Substitutions in a nanobody against a PIN domain protein

The starting design was a 113-residue nanobody set against a patch of helices and loops on a PIN domain-containing protein from Thermodesulfobacteriales. All structures and binding effects here were computed, not measured. Numbering is sequential along each chain, not by an antibody scheme.

Target: MKSLVVVDTNVIIRYLIGDHPEHFEKARTFWEQVKLGKVQAFIPESVLAETVYVLLKVYGVPKEKAVEKLSQLLDYKGLEGELAVYREALVLFGARKVDIVDAIVLAWGNVKGYRPFSFDRDVARN

Starting design: QVQLVESGGGLVQPGRSLRLSCAASGYIASYEVRAWYRQAPGKQRELVASILYNGKANYADSVKGRFTISRDNGKNTVYLQMNSLKPEDTAVYYCNVRLSDYWGQGTQVTVSS

Structure prediction before any mutation:
């Protein structure tokens, strides 16, 4: 079993935003190794969702820019997990009036063929 | 395409001050973090200071208390006031716009004993 690093939200935020110099330097070193495939990393779905929330609501990053930057991160060679679901969730989030959690539900449906069940009109309508 | 132009670098003695400026040629969105990085010969480029649109600033430990980042949103310019300069501050200083990944060409600061 090779080491697989599970990241929290701030490891992503410090890297993307760059507003904490000491944390940024550590995050940059880590993510550069992940980009090259030298380190394997996993982003939990809850961390993906929280990262979107923090970018939009705490830092005021517009949806389109957040989707762009997270999609680029998901292309890093060392990332593990259900990346097709994550990429589809970001596409849906960017294209529709749904929050990121709803986009993830829809993405599981689109990628895996599952049928969503939701009380949210925007999810059920799909 | 936005261009960033740094100015204000030079050769100074230890203990002296310099003020760097970074002018941007076009629109920079308010969510962008503006920053100064530096790169000494043979070393990796490092983040020195960052500033949010609302004026909140953060600093690397090595410069806290000596350097102050500020911004003039009306002139689309960011400044780095560097006081009590040390030889280890010798580097090329670059300004940056984080999410859009705009970089200046750099300005040399040399602190020579």
């Amino acid at each position: 079993m090779k080491s697989l690093v599970v990241v929290d939200t701030n490891v992503i935020i410090r890297y993307l935003i760059g507003d904490h110099p000491e944390h940024f330097e550590k995050a940059r070193t880590f993510w550069e190794q992940v980009k090259l495939g030298k380190v394997q990393a996993f982003i939990p779905e809850s961390v993906l969702a929280e990262t979107v929330y923090v970018l939009l609501k705490v830092y005021g990053v517009p949806k389109e820019k957040a989707v762009e930057k997270l999609s680029q991160l998901l292309d890093y060679k060392g990332l593990e997990g259900e990346l097709a679901v994550y990429r589809e969730a970001l596409v849906l989030f960017g294209a529709r009036k749904v929050d990121i959690v709803d986009a993830i539900v829809l993405a599981w449906g689109n990628v895996k063929g599952y049928r969503p069940f939701s009380f949210d009109r925007d999810v059920a309508r799909n | 395409q936005v261009q960033l132009v740094e100015s204000g670098g030079g050769l100074v003695q230890p203990g002296r001050s310099l003020r760097l400026s970074c002018a941007a040629s076009g629109y920079i969105a308010s969510y962008e973090v503006r920053a100064w990085y530096r790169q000494a010969p043979g070393k990796q480029r490092e983040l020195v200071a960052s500033i949010l649109y609302n004026g909140k600033a953060n600093y690397a430990d090595s410069v806290k208390g000596r350097f102050t980042i500020s911004r003039d949103n009306g002139k689309n310019t960011v400044y780095l006031q560097m006081n009590s300069l040390k030889p280890e501050d010798t580097a090329v200083y670059y300004c940056n716009v984080r999410l859009s990944d705009y970089w200046g060409q750099g300005t040399q600061v040399t602190v020579s004993s």

The binder's CDR3 hydrogen-bonded to the backbone of target Tyr15 through Arg98, which also lay against target Ile17 and Phe24. Val33 in CDR1 met the same isoleucine, framework Tyr37 and Leu47 covered the phenylalanine, and Asn58 in CDR2 reached target Asp19. Binder Tyr31 and Leu99 held a second patch around target Val61. Each variant was compared with its parent, the best design so far, and only improvements were carried forward.

The Y31D+L99F variant was predicted to bind less tightly than the parent. Binder Tyr31 had rested on target Val61, Pro62 and Lys65, and binder Leu99 on Val61 and Lys69. The variant could not be placed reliably, so the cost of losing one ring could not be separated from that of adding another.

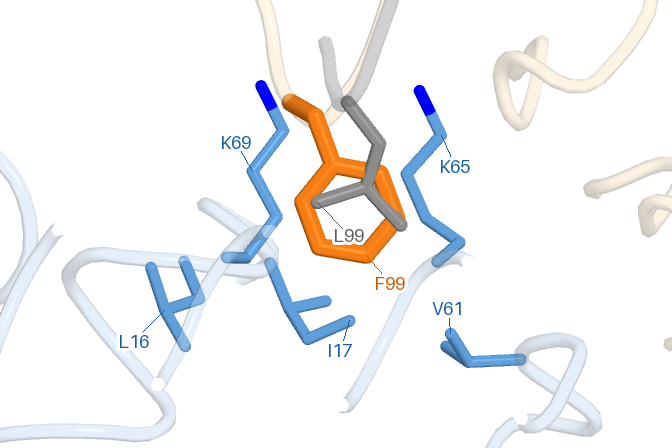
L99F near target Val61, Lys65 and Lys69, with the old side chain gray, the new one orange and target residues blue. These views use one predicted model apiece and draw its polar contacts as dashes; the text follows the consensus of the predictions, so the two can differ.

Per the model, S50R+R98G+S100R probably impaired recognition. Binder Ser50 had grazed target Gly18 to His20, while Ser100 had no steady partner. No clear binding mode emerged, but glycine cannot supply the side-chain contacts of Arg98, and Arg50 may have crowded the target loop.

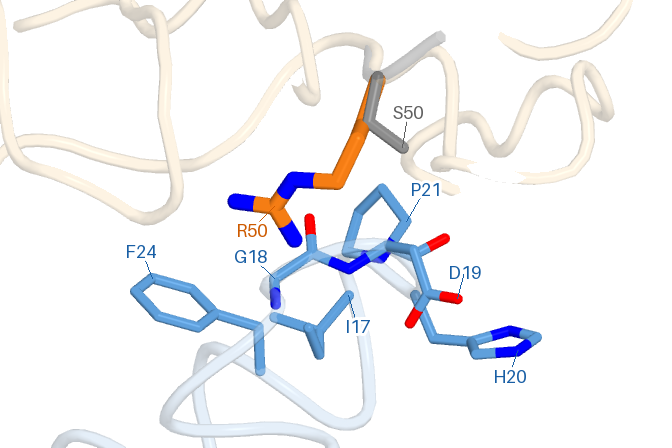
S50R overlaid on the parent's pose, near target Ile17 to Pro21 and Phe24.

Carrying Y31T+Y59P+L99T, the binder was expected to bind worse than the parent. Its placement was uncertain. Binder Tyr59 had only brushed target Pro21, whereas the short threonines replaced larger side chains on target Val61, plausibly leaving that patch poorly covered.

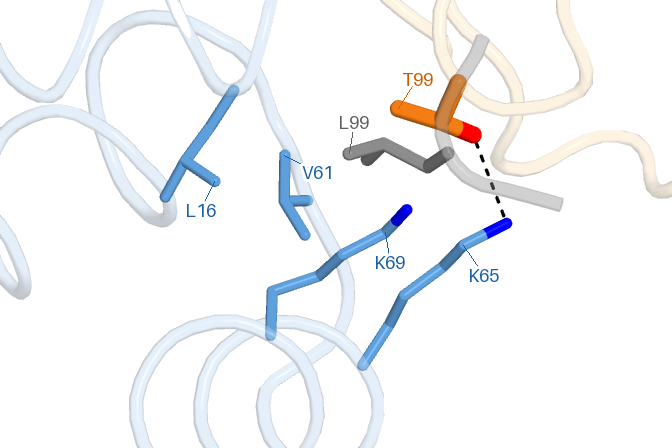
L99T near target Leu16, Val61, Lys65 and Lys69.

Judged against the parent, A29S diminished predicted binding. Ala29 in CDR1 had no lasting target contact and the variant had no dependable pose, so the contacts did not explain the loss.

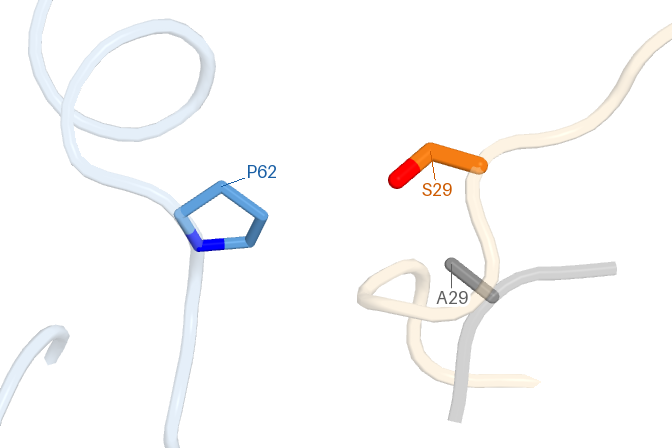
A29S with target Pro62.

V33R likely made a poorer binder in the model. Binder Val33 had sat against target Ile17, a nonpolar partner that may not suit a long, charged arginine. The new contacts could not be established.

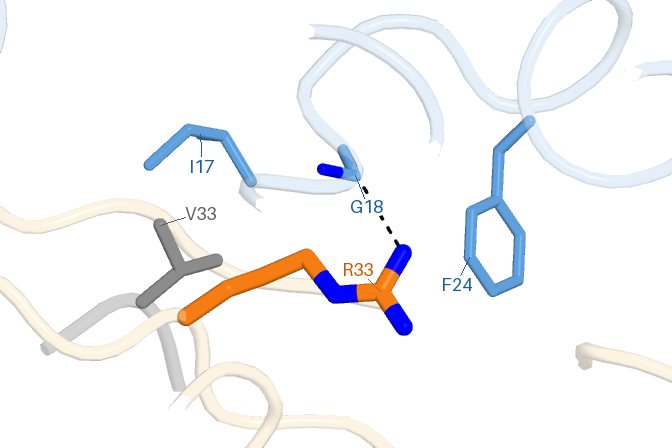
V33R near target Ile17, Gly18 and Phe24.

The Y59P variant was predicted to bind more tightly and became the parent. Proline in CDR2 skimmed target Pro21 just as tyrosine had, but neighboring binder Ala60 now settled against it, suggesting a local backbone adjustment. This also pointed to the threonines as the likelier problem in Y31T+Y59P+L99T.

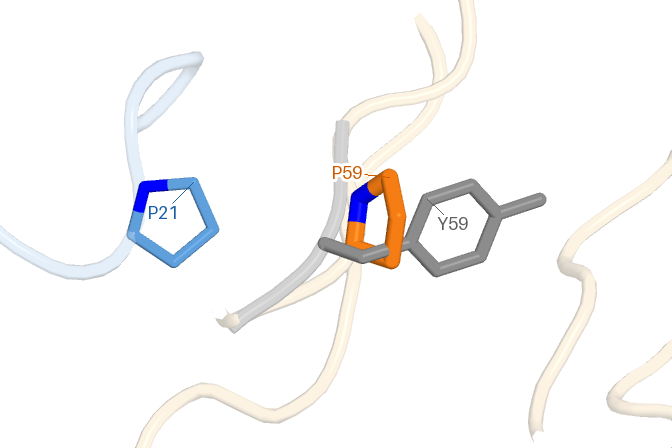
Y59P beside target Pro21.

Per the model, Y53N+K56R+N58G probably enhanced recognition, and all three were kept. Binder position 53 lost its contact with target Tyr59, Gly58 gave up the hydrogen bond to the target Asp19 backbone, and Arg56 found no steady partner. The binder's Ala60 contact and Ser50 hydrogen bond also went, but Val33 spread onto target Gly18 and Asp19. Smaller CDR2 side chains may have let the binder reseat on this loop, though no substitution was isolated.

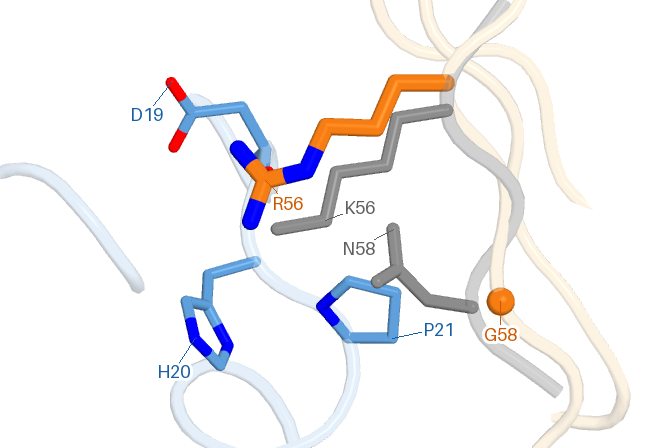
N58G and K56R near target Asp19, His20 and Pro21, with the old binder overlaid on the new pose.

Carrying L52E+R56H+G58M, the binder was computed to bind far worse than the parent. Binder Leu52 had leaned on target Asp19, and glutamate put a negative charge beside that carboxylate. Repulsion was a plausible cause, although binder Met58 also added bulk against target His20 and Pro21, and Ser100 lost a hydrogen bond to target Lys65. His56 stayed out of steady contact.

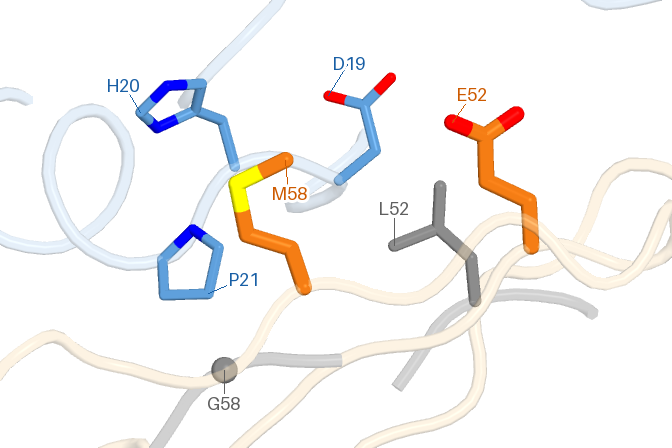
L52E and G58M near target Asp19, His20 and Pro21.

Judged against the parent, V33I greatly diminished predicted binding. Binder Val33 had fitted against target Ile17, Gly18 and Asp19, and the variant had no trustworthy pose. Perhaps this particular parent left no room for an extra carbon.

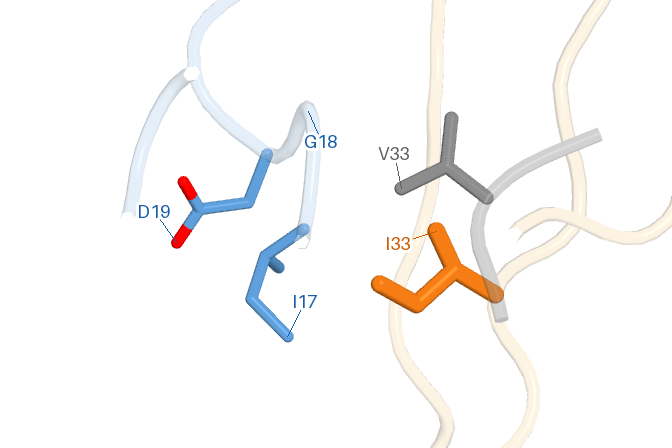
V33I near target Ile17, Gly18 and Asp19.

R56P+R98F+D101L likely made a far poorer binder, and the model left its position unresolved. Binder Arg56 had lacked a steady partner and Asp101 had just grazed target Lys69. Phenylalanine could not reproduce the Arg98 hydrogen bond to the target Tyr15 backbone, making it a suspect, though not a proven one.

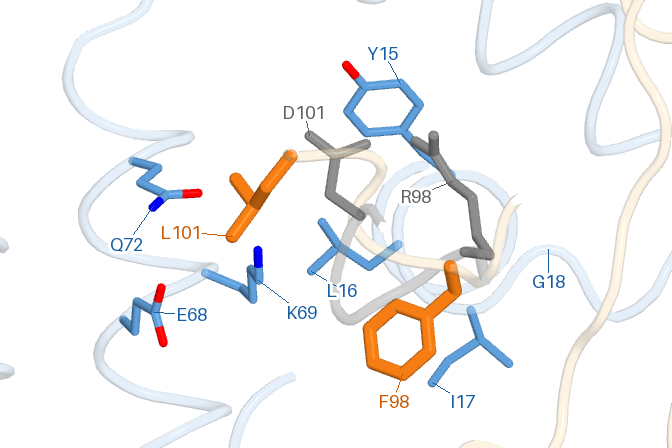
R98F and D101L overlaid on the parent's pose, near target Tyr15 to Gly18 and Lys69.

The V33I+P59Y+S100N variant was predicted to bind more tightly and became the parent. Binder Ile33 touched only target Ile17, the restored Tyr59 brushed target Pro21, and Asn100 kept serine's hydrogen bond to target Lys65. Binder Leu47 gained target Gly18 and regained a backbone hydrogen bond to Glu25. Since V33I alone had fared badly, its effect apparently depended on the accompanying substitutions.

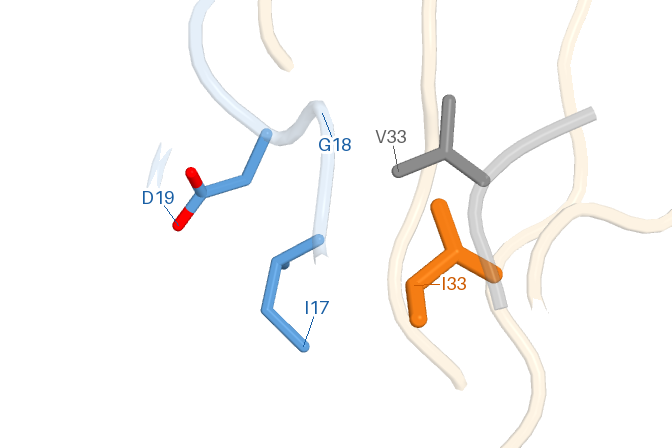
V33I beside target Ile17, Gly18 and Asp19.

Per the model, S50L+R56V+G58R probably impaired recognition severely. In the new parent, binder Ser50 hydrogen-bonded to the target Gly18 backbone, and Arg56 formed a salt bridge with target Asp19. Leucine and valine could do neither, and Arg58 added bulk near the same loop. With no reliable pose, these remained candidate explanations.

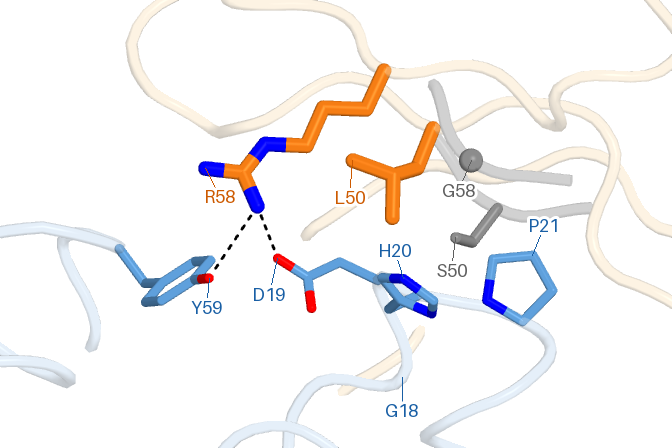
S50L and G58R near target Gly18 to Pro21 and Tyr59.

Carrying S50L+Y59F+R98Y, the binder was expected to bind far worse than the parent. No convincing complex formed. Binder Tyr59 had been peripheral, but Ser50 and Arg98 had together hydrogen-bonded along the target backbone from Tyr15 to Gly18, a network that leucine and tyrosine were unlikely to rebuild.

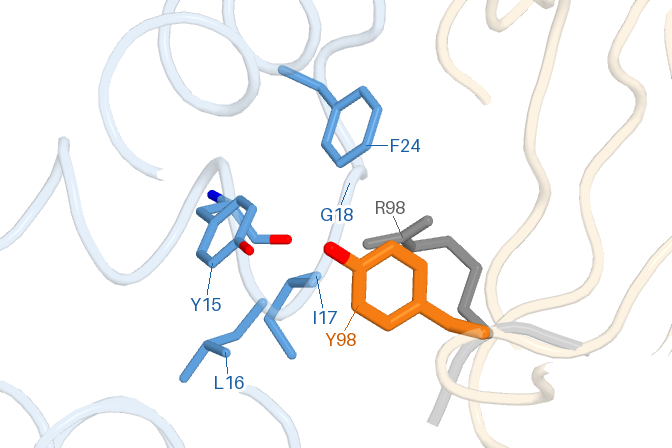
R98Y overlaid on the parent's pose, near target Tyr15 to Gly18 and Phe24.

Judged against the parent, L52F diminished modelled binding. The ring kept leucine's contact with target Tyr59 but lost target Asp19. Binder Arg98 also lost its hydrogen bond to target Ile17 and its contact with Gly18, and binder Tyr31 left target Lys65. The larger side chain may have fitted less comfortably.

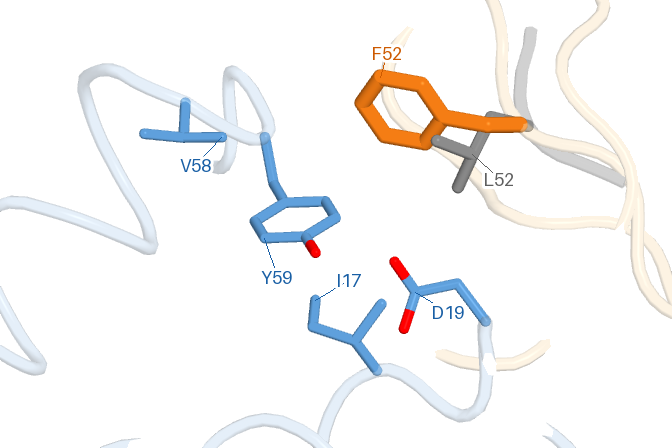
L52F near target Ile17, Asp19, Val58 and Tyr59.

L99S likely made a far poorer binder in the model. Binder Leu99 had lain against target Val61 and Lys69, with a backbone hydrogen bond to the lysine. The variant's placement was unclear, but serine retains the same backbone groups, so the result suggested that the nonpolar side chain mattered.

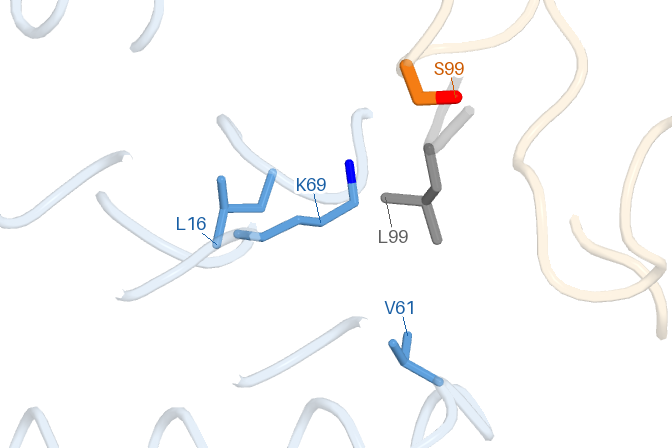
L99S near target Leu16, Val61 and Lys69.

The I33P+L52I variant was predicted to bind more tightly and was carried forward. Binder Pro33 stayed on target Ile17, Ile52 kept target Tyr59 while leaving Asp19, and binder Tyr31 traded target Lys65 for Val61. The contacts lost with L52F were lost here too, so they could not alone explain that earlier decline. Compact side chains may have fitted better, but neither substitution could be credited separately.

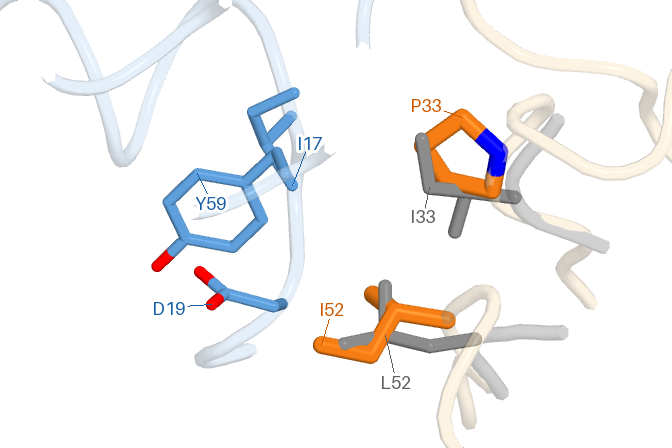
L52I and I33P near target Ile17, Asp19 and Tyr59.

Per the model, I52Y+N100H probably impaired recognition greatly. Binder Ile52 had met target Tyr59, and Asn100 had hydrogen-bonded to target Lys65. The new arrangement was indeterminate. A ring at position 52 again accompanied a loss, although the histidine may have contributed.

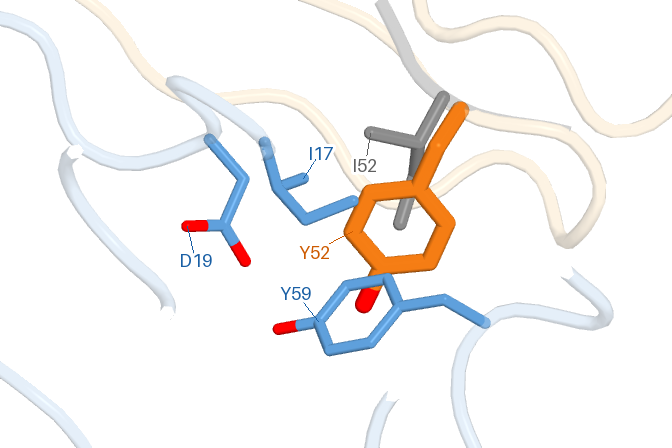
I52Y near target Ile17, Asp19 and Tyr59.

Carrying Y31G+Y59L+R98I, the binder was predicted to bind far worse than the parent. It found no settled pose. Binder Tyr59 had hardly touched the target, so the likelier costs were the Tyr31 ring on target Val61 and Pro62 and the Arg98 hydrogen bonds to target Tyr15 and Leu16.

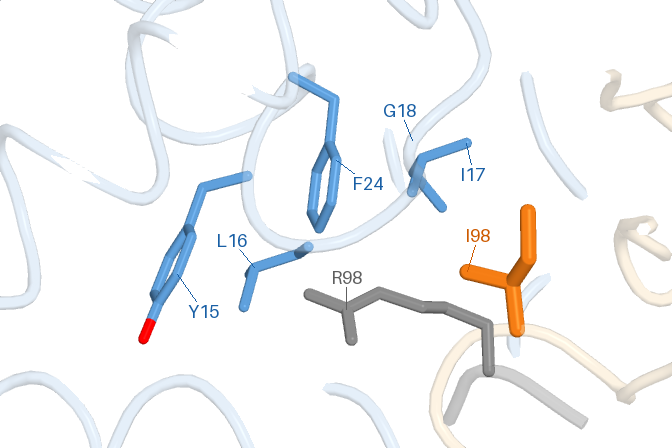
R98I near target Tyr15 to Gly18 and Phe24.

The best design was the I33P+L52I variant, which differed from the start by V33P+L52I+Y53N+K56R+N58G+S100N. It was predicted to bind far better than the start, with a confidently modelled interface.

Final design: QVQLVESGGGLVQPGRSLRLSCAASGYIASYEPRAWYRQAPGKQRELVASIINNGRAGYADSVKGRFTISRDNGKNTVYLQMNSLKPEDTAVYYCNVRLNDYWGQGTQVTVSS

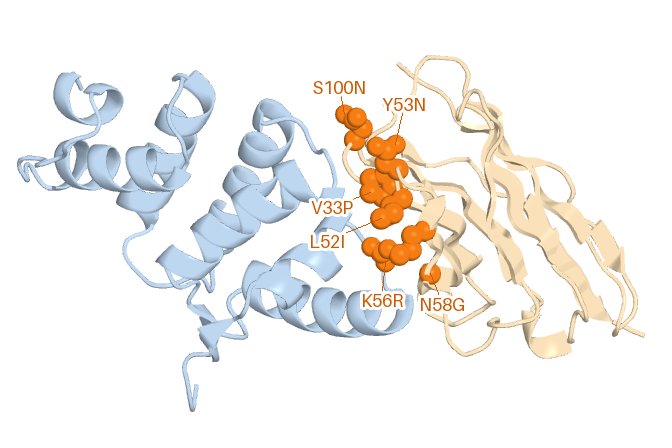
The final complex, with the target pale blue, the binder pale orange and side chains that differ from the start as orange spheres.

The predictions favored a binder that offered polar partners to the target stretch from Tyr15 to Asp19: Arg98 and Ser50 for its backbone, and Arg56 for the aspartate. Around these, they favored nonpolar cover, with binder Tyr37 and Leu47 on target Phe24, binder Tyr31 and Leu99 on target Val61, and leucine or isoleucine at position 52 against target Tyr59. Binder position 33 suited a compact nonpolar residue against target Ile17, the best choice depending on its surroundings. The best design also had glycine at 58 and a small polar residue at 100 for target Lys65.

The predictions disfavored arginine at binder position 33, phenylalanine at 52, and serine at 29 or 99. On the weaker evidence of combined substitutions, they also argued against replacing Tyr31 or Arg98, adding bulk at 50 or 58, and placing tyrosine or a negative charge at 52.